# Exploring a minibinder's interface with a putative transcriptional regulator

The target, a putative transcriptional regulator from Alphaproteobacteria: MSDKSPSPTTDLADDLFLVHPEPDDGAPAAPTLSFRRSPVVLVTFAGNRLTRNATRAYQAEFGIGVMDWRMLVMLTRQPGCSVAHAARTTGIDKAAVSRSLAHLESAGLAKAEASGGDERRKSWHLTDAGQQLHAELLPRALERQRGLLKGFSEDEVHQFTGFLQRFLHNIEEAD

The starting design, a 65-residue helical minibinder: SEKIKKLADELYEKYKKQAKDPKELEKAYKLAKKSKFGFFAFLMVMRAQGILSKEEVKEVRKKVS

Computed backbone of the complex, before any changes:
């Protein structure tokens, strides 16, 4: 009887993450990623659904899209950041960041200051109104997070957060 | 919706003379009439300019809930 004990570090069996679909006309089917067991797939699926659900929730109550919410958070964390810095930190495409910041500015919630007169070097801040909106939305974001973590113990939340941080670190190292 | 447009008009007419920055308030008011997002942004501008208190914003939000 063969023992498939895992190696002590990185020797994970590929079959943990694969499915083998039935052939369609008798040709052998290529294996592919399991939608149920591949963490890469699950993180992608969760991210897509979180984006859609957050958009729906914030849109209904405040008329705000998830991208605008993300930029409110980003500018609270790092006032004075550029589009490029915000895009790098959040992993969001620069064009989407730029559109969201312009949208917030048009509504009086964010303000850009020219840094040396160069558009690419603009320094972005929340206005006082933008800070107020962030403060109104934050409890709703926390309420939604508590709902998504329903049934988790505190230890499970810590483990989950730690696993996600390690995963994100490995993503960043592979760049 | 029509409720949001009517509320925006009412708030702007009632308070526009108290604006610390009248151009900023007018810009926010115009956007308030175009979308729910614009409306809540307008309330936040009014809050930031000291026109509405936190409690007054709460009361207005109840009317559009």
């Amino acid at each position: 009887m063969s023992d498939k004990s895992p190696s002590p570090t990185t020797d994970l069996a590929d079959d943990l993450f694969l499915v083998h679909p039935e052939p369609d006309d008798g040709a052998p089917a290529a294996p592919t990623l399991s939608f149920r067991r591949s963490p890469v797939v699950l993180v992608t699926f969760a991210g897509n659904r979180l984006t859609r659900n957050a958009t729906r929730a914030y849109q209904a109550e405040f008329g705000i899209g998830v991208m605008d919410w993300r930029m409110l958070v980003m500018l609270t964390r790092q006032p004075g950041c550029s589009v490029a810095h915000a895009a790098r930190t959040t992993g969001i495409d620069k064009a989407a960041v730029s559109r969201s910041l312009a949208h917030l500015e048009s509504a009086g919630l964010a303000k850009a200051e020219a840094s040396g007169g160069d558009e690419r070097r603009k320094s972005w801040h929340l206005t006082d109104a933008g800070q107020q909106l962030h403060a109104e939305l934050l409890p709703r974001a926390l309420e939604r997070q508590r709902g998504l973590l329903k049934g988790f113990s505190e230890d499970e939340v810590h483990q989950f957060t730690g696993f996600l941080q390690r995963f994100l670190h490995n993503i960043e190292e592979a760049d | 919706s029509e409720k949001i447009k009517k509320l925006a008009d009412e708030l702007y007419e009632k308070y526009k003379k108290q604006a610390k920055d009248p151009k900023e308030l007018e810009k926010a008011y115009k956007l308030a009439k175009k979308s729910k997002f614009g409306f809540f942004a307008f309330l936040m501008v009014m809050r930031a300019q000291g026109i509405l208190s936190k409690e007054e914003v709460k009361e207005v939000r109840k009317k559009v809930s």

The site combines the target's stretch from Gln59 to Asp68, a patch running from His103 to Leu109, and a helical face from Asp128 to Arg140. The binder meets it mainly through helix 3, with further contacts from helices 2 and 4.

Nothing here is measured: the structures are predicted, and every effect rests on a computed assessment of the interface. Each mutant is built from the current lead and compared with it.

## Ser35Asp

Problem: The binder's Ser35 sits in a loop, with no stable target contact. Ser35Asp: keep or toss?

Solution: Keep; predicted binding improves, and this becomes the current lead. Asp35 makes no stable contact either, so contacts don't explain the gain. Aspartate might steady the start of helix 3.

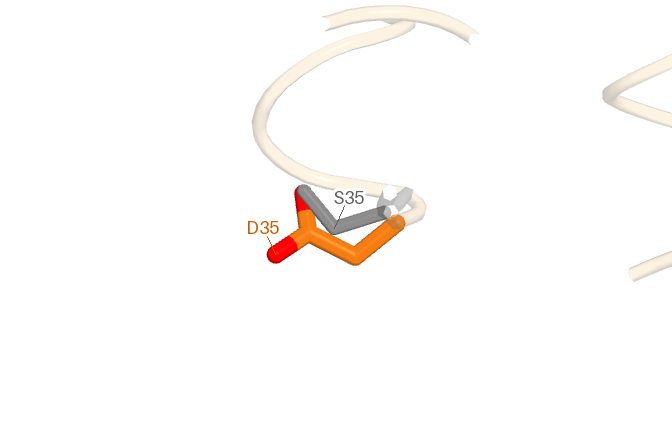
Ser35Asp, with the old side chain gray and the new one orange; target residues, blue in these close-ups, are too distant to appear. Dashes in these pictures mark polar contacts in a single prediction; the text follows the consensus of the predictions, so the two can differ.

## Phe37Met/Arg61Trp

Problem: On helix 3, Phe37 nestles among the target's Gly63, Ile64, His103, Leu104, Ala107 and Leu109. On helix 4, Arg61 forms salt bridges with target Glu61 and Glu136, touches Phe62 and lies near the like-charged Arg140. With Phe37Met/Arg61Trp, would predicted binding stay the same?

Solution: No, it would fall sharply, and the mutant has no reliable placement on the target. An aromatic ring and a positive charge go together, so neither loss can be singled out.

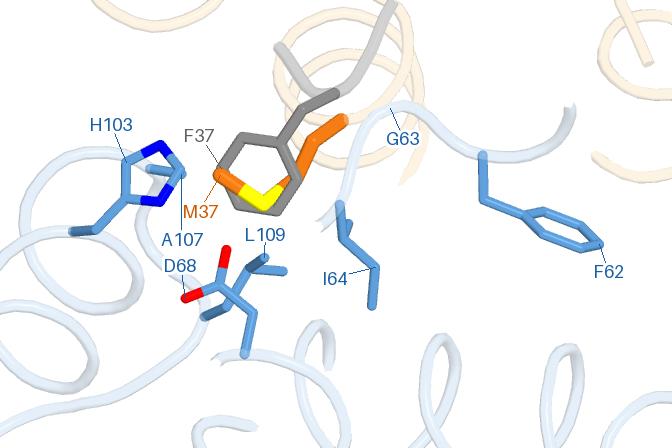
Phe37Met near target Phe62, Gly63, Ile64, His103, Ala107 and Leu109.

## Lys30Glu/Val45Ile

Problem: The binder's Lys30, on helix 2, has no lasting target contact, while Val45, on helix 3, touches target Ala129. Does Lys30Glu/Val45Ile loosen the predicted hold?

Solution: No, the modelled hold becomes firmer, and both mutations join the lead. Glu30 makes no lasting contact, Ile45 still meets Ala129, and binder Lys27 slips from target Ser106. Isoleucine may fit more snugly, but neither mutation is tested alone.

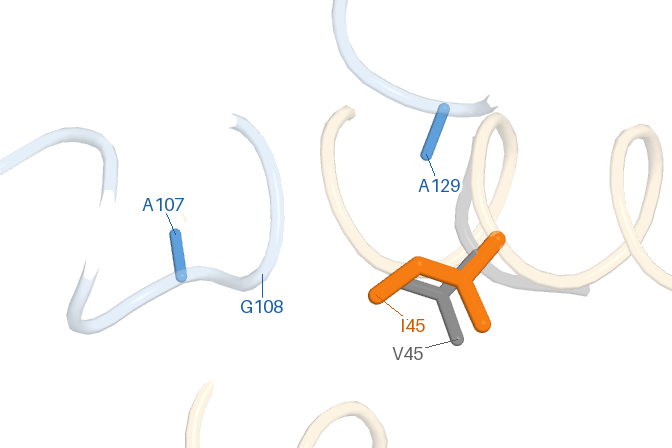
Val45Ile with target Ala107, Gly108 and Ala129.

## Phe37Met/Ala48Gly

Problem: Phe37 occupies its pocket by the target's His103 and Leu109, and Ala48, further along helix 3, rests against target Asp128 and Ala129. Phe37Met/Ala48Gly: keep or toss?

Solution: Toss; predicted binding is far worse, with no dependable docking. Both mutants containing Met37 fare badly, which casts suspicion on it, but glycine also removes a methyl group and can destabilize a helix.

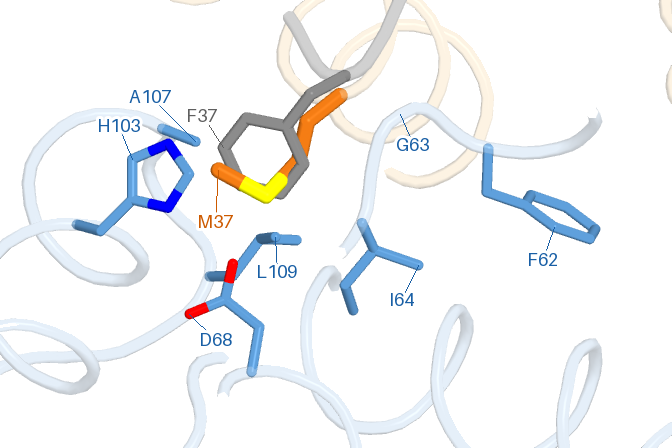
Phe37Met beside target Gly63, Ile64, Asp68, His103, Ala107 and Leu109.

## Ala41Met

Problem: The binder's Ala41, in the middle of helix 3, touches target Leu109. If Ala41Met were the only change, would predicted binding hold steady?

Solution: No, it would drop steeply, and the model cannot place the binder with confidence. Methionine suits a leucine neighbor chemically, so the likely trouble is lack of room.

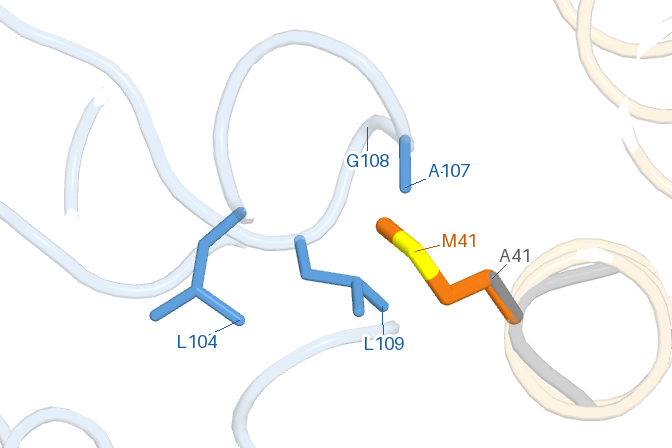
Ala41Met laid onto the lead's pose, with target Leu104, Ala107, Gly108 and Leu109.

## Ser65Asn

Problem: Ser65 ends the binder chain and has no persistent target contact. Does Ser65Asn weaken the modelled grip?

Solution: No, the predicted grip is about the same, and the lead keeps serine. Asn65 just grazes target Glu61, probably too lightly to matter.

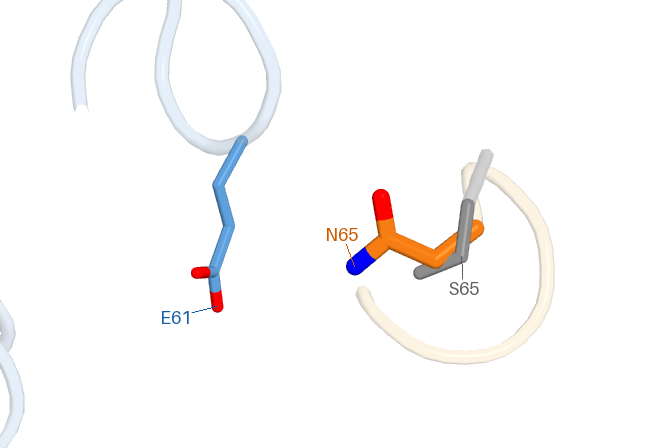
Ser65Asn and target Glu61.

## Ala48Arg

Problem: The binder's Ala48 lies against target Asp128 and Ala129. Ala48Arg: keep or toss?

Solution: Toss; predicted binding worsens greatly, and no trustworthy complex emerges. Arginine could in principle pair with Asp128, but this close approach between helices seems to leave no space for it.

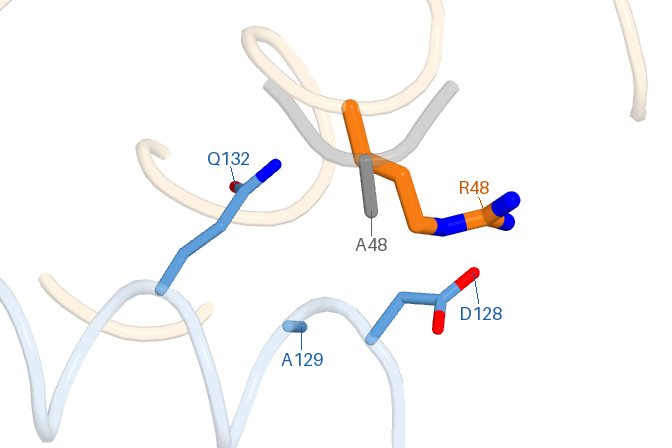
Ala48Arg with target Asp128, Ala129 and Gln132.

## Ala41Glu

Problem: The methyl group of binder Ala41 meets target Leu109. Would Ala41Glu leave predicted binding unchanged?

Solution: No, it would decrease sharply, leaving the binder's position uncertain. Glutamate, like methionine, is probably too large, and burying its charge beside leucine would add a further cost.

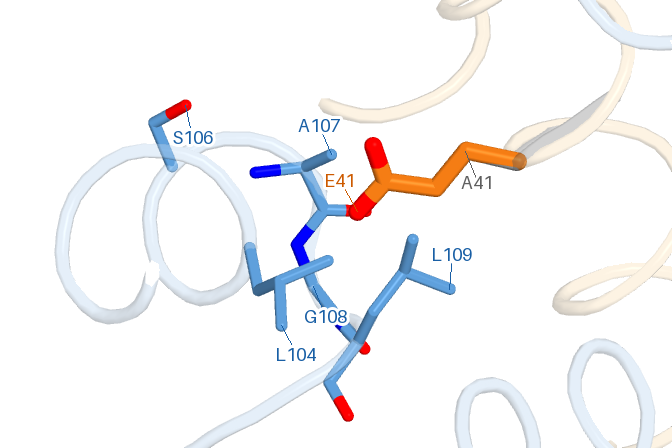
Ala41Glu laid onto the lead's pose, with target Leu104, Ser106, Ala107, Gly108 and Leu109.

## Arg47Glu

Problem: On helix 3, Arg47 leans against target Gln132, hydrogen-bonds to it and forms a salt bridge with Glu136. Does Arg47Glu reduce the predicted hold?

Solution: Yes, the modelled hold is much reduced. Glu47 still touches Gln132, but loses that hydrogen bond and puts a negative charge near Glu136. Attraction turning into repulsion likely outweighs a new hydrogen bond from the binder's Ala48 backbone to Gln132.

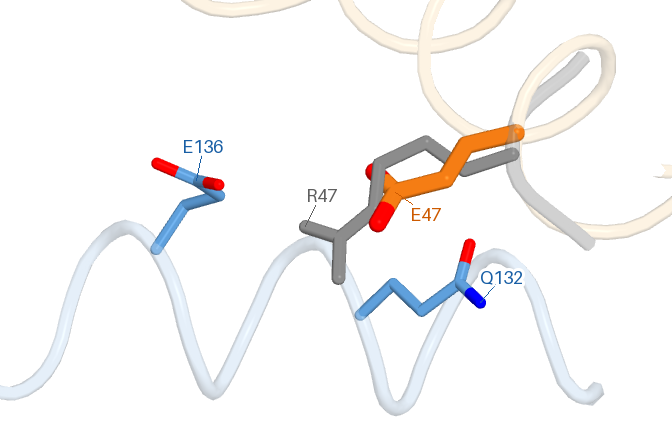
Arg47Glu with target Gln132 and Glu136.

## Ala41Val

Problem: Binder Ala41 has one target partner, Leu109, and valine is two carbons larger. Ala41Val: keep or toss?

Solution: Toss; predicted binding is far worse. Val41 reaches Ala107 as well as Leu109, while binder Phe37 gains a backbone hydrogen bond with target Phe62 but loses Leu104. Even modest bulk seems to shift the helix, consistent with all three larger replacements faring badly.

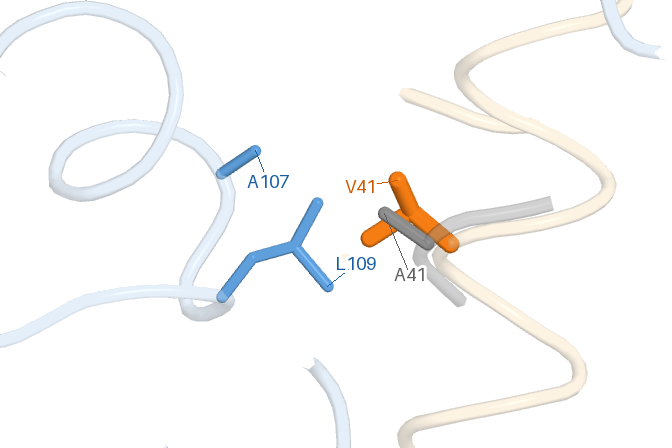
Ala41Val with target Ala107 and Leu109.

## Phe37Trp

Problem: The binder's Phe37 contacts target Gly63, His103, Leu104, Ala107 and Leu109. With Phe37Trp, would predicted binding remain the same?

Solution: No, it would fall a long way. Trp37 retains those partners and adds Ile64, so the contacts alone don't explain the loss. The larger ring may fit the pocket poorly.

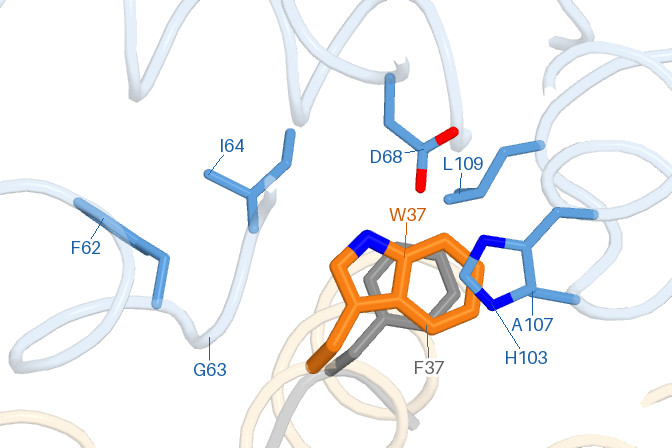
Phe37Trp among target Phe62, Gly63, Ile64, His103, Ala107 and Leu109.

## Arg61Leu

Problem: The binder's Arg61 pairs with the target's Glu61 and Glu136 and rests on Phe62, close to Arg140. Does Arg61Leu loosen the modelled hold?

Solution: Yes, the predicted hold is reduced. Leu61 only brushes Glu136. Losing the salt bridges and the Phe62 contact apparently costs more than escaping Arg140's like charge saves.

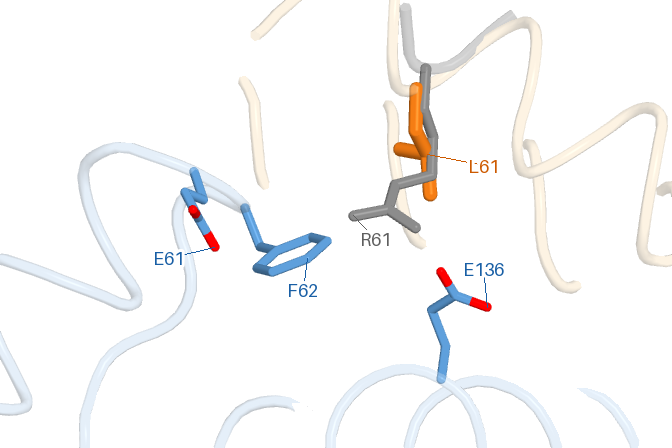
Arg61Leu with target Glu61, Phe62 and Glu136.

## Lys27Arg

Problem: On helix 2, Lys27 now only skims target Ser106. Lys27Arg: keep or toss?

Solution: Either; predicted binding is essentially unaffected, and lysine stays. Arg27 keeps the charge and makes no stable contact, suggesting that this position contributes little directly.

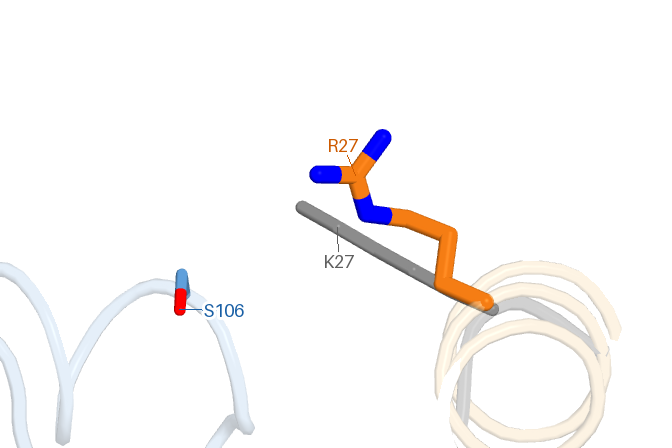
Lys27Arg and target Ser106.

## Phe37Tyr

Problem: Binder Phe37 sits among target Gly63, His103, Leu104, Ala107 and Leu109. If Phe37Tyr added just a hydroxyl, would predicted binding stay level?

Solution: No, it would decrease greatly. Tyr37 hydrogen-bonds to the His103 backbone and gains Ile64, but loses Leu104. Taken with the tryptophan result, this suggests a pocket closely matched to phenylalanine's size and shape.

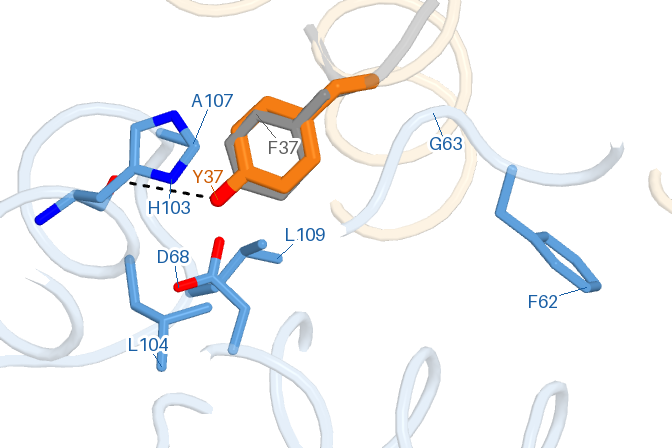
Phe37Tyr among target Gly63, Asp68, His103, Leu104, Ala107 and Leu109.

## Gly38Tyr

Problem: Gly38, on helix 3, has no side chain and no steady target contact. Does Gly38Tyr weaken the predicted grip?

Solution: No, the modelled grip becomes much firmer, and this mutant takes the lead. Tyr38 lies against target Ser106 and Ala107 and hydrogen-bonds to Ser106, while binder Leu31 loses its contact with Ala107. Tyrosine plausibly fills free space with both a ring and a polar partner; replacing glycine may also stabilize the helix.

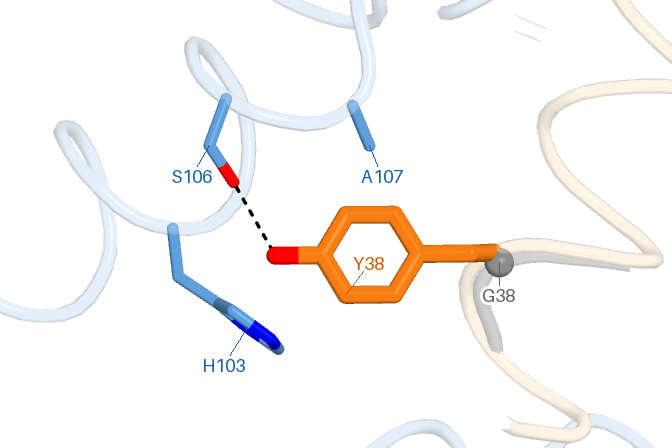
Gly38Tyr with target His103, Ser106 and Ala107.

## Leu31Ile

Problem: On helix 2, Leu31 now makes only glancing contact with target Ser106. Leu31Ile: keep or toss?

Solution: Either; predicted binding is about the same, so leucine remains. Ile31 brushes Ser106 and Ala107, and binder Phe40 gains contact with target Glu61. This peripheral spot seems to accept either shape.

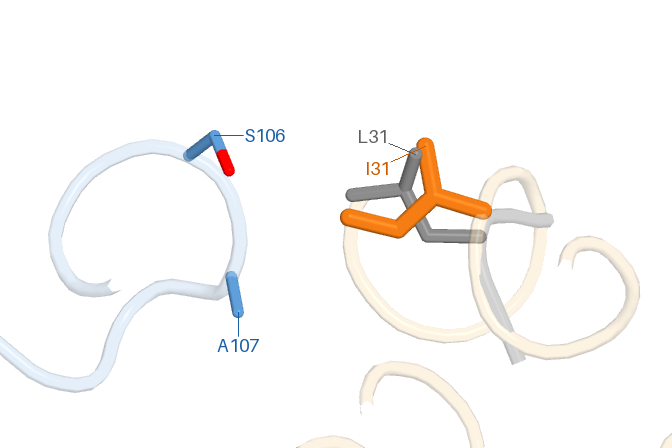
Leu31Ile with target Ser106 and Ala107.

## Met44Tyr

Problem: Met44, on helix 3, lies across target Ala129, Gln132 and Leu133. Would Met44Tyr leave predicted binding where it is?

Solution: Yes, it would stay about the same, and the lead is unchanged. Tyr44 keeps those partners and reaches Glu136. Binder Phe40 picks up target Glu61, while binder Lys36 loses target Phe62. There appears to be room for a ring, but no net benefit.

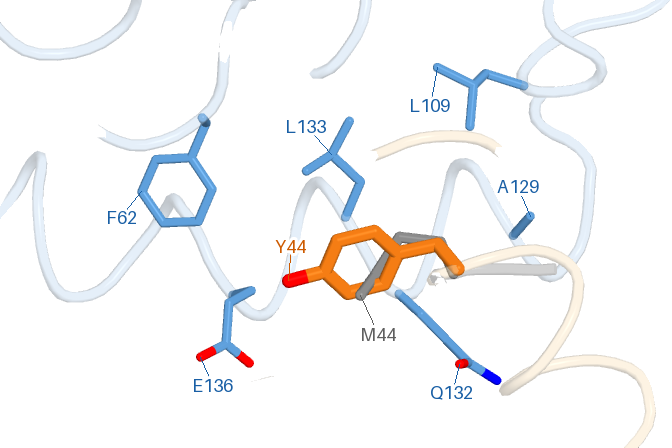
Met44Tyr with target Phe62, Leu109, Ala129, Gln132, Leu133 and Glu136.

## Phe40Asn

Problem: Phe40, on helix 3, rests against target Phe62. Does Phe40Asn reduce the modelled hold?

Solution: No, the predicted hold is about the same, and phenylalanine stays. Asn40 still touches Phe62 and hydrogen-bonds to its backbone, perhaps offsetting the lost ring. Elsewhere, binder Ile45 loses target Ala129, and binder Arg61 is no longer near target Arg140.

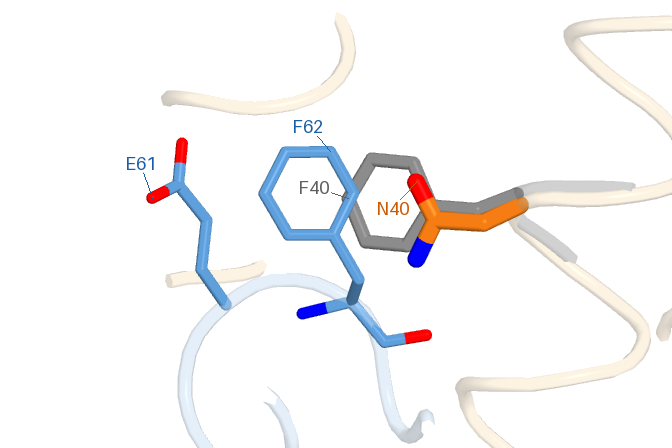
Phe40Asn with target Glu61 and Phe62.

## What this target wants from a binder

The best design carries Lys30Glu/Ser35Asp/Gly38Tyr/Val45Ile, and its predicted binding is far better than the starting design's.

Its sequence: SEKIKKLADELYEKYKKQAKDPKELEKAYELAKKDKFYFFAFLMIMRAQGILSKEEVKEVRKKVS

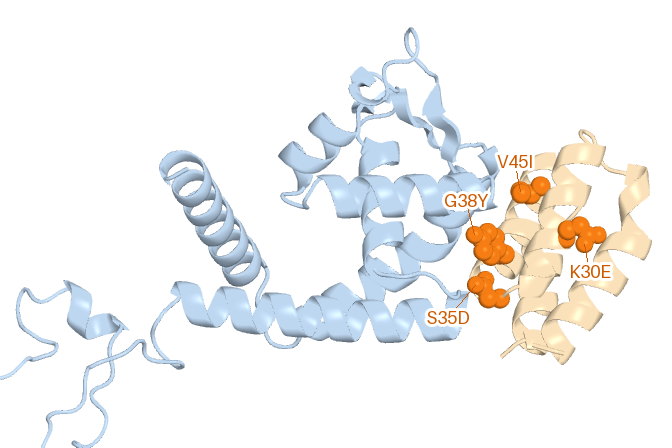
The final complex, with the target pale blue, the binder pale orange and side chains that differ from the start as orange spheres.

Helix 3 carries most of this confidently modelled interface. The predictions favor phenylalanine at binder position 37, in the pocket by target His103, Leu104 and Leu109, and tyrosine at 38, against Ser106 and Ala107. They favor alanine at 41 and 48, where the target seems to come very close, and arginine at 47 and 61, near the acidic patch around target Glu136.

Binder Lys36 hydrogen-bonds to the target's Ala60 backbone, though no mutant tests it. Position 44 accepts methionine or tyrosine, and 40 accepts phenylalanine or asparagine. Asp35 and the Glu30/Ile45 pair improve predicted binding without gaining target partners, while the swaps at 27, 31 and 65 make little difference.

The predictions argue against enlarging Phe37, adding bulk at 41 or 48, reversing the charge at 47 and removing it at 61. Extra contacts alone are a poor guide: the clearest modelled gain comes from giving a side chain to a position that has none, next to a target surface with room to receive it.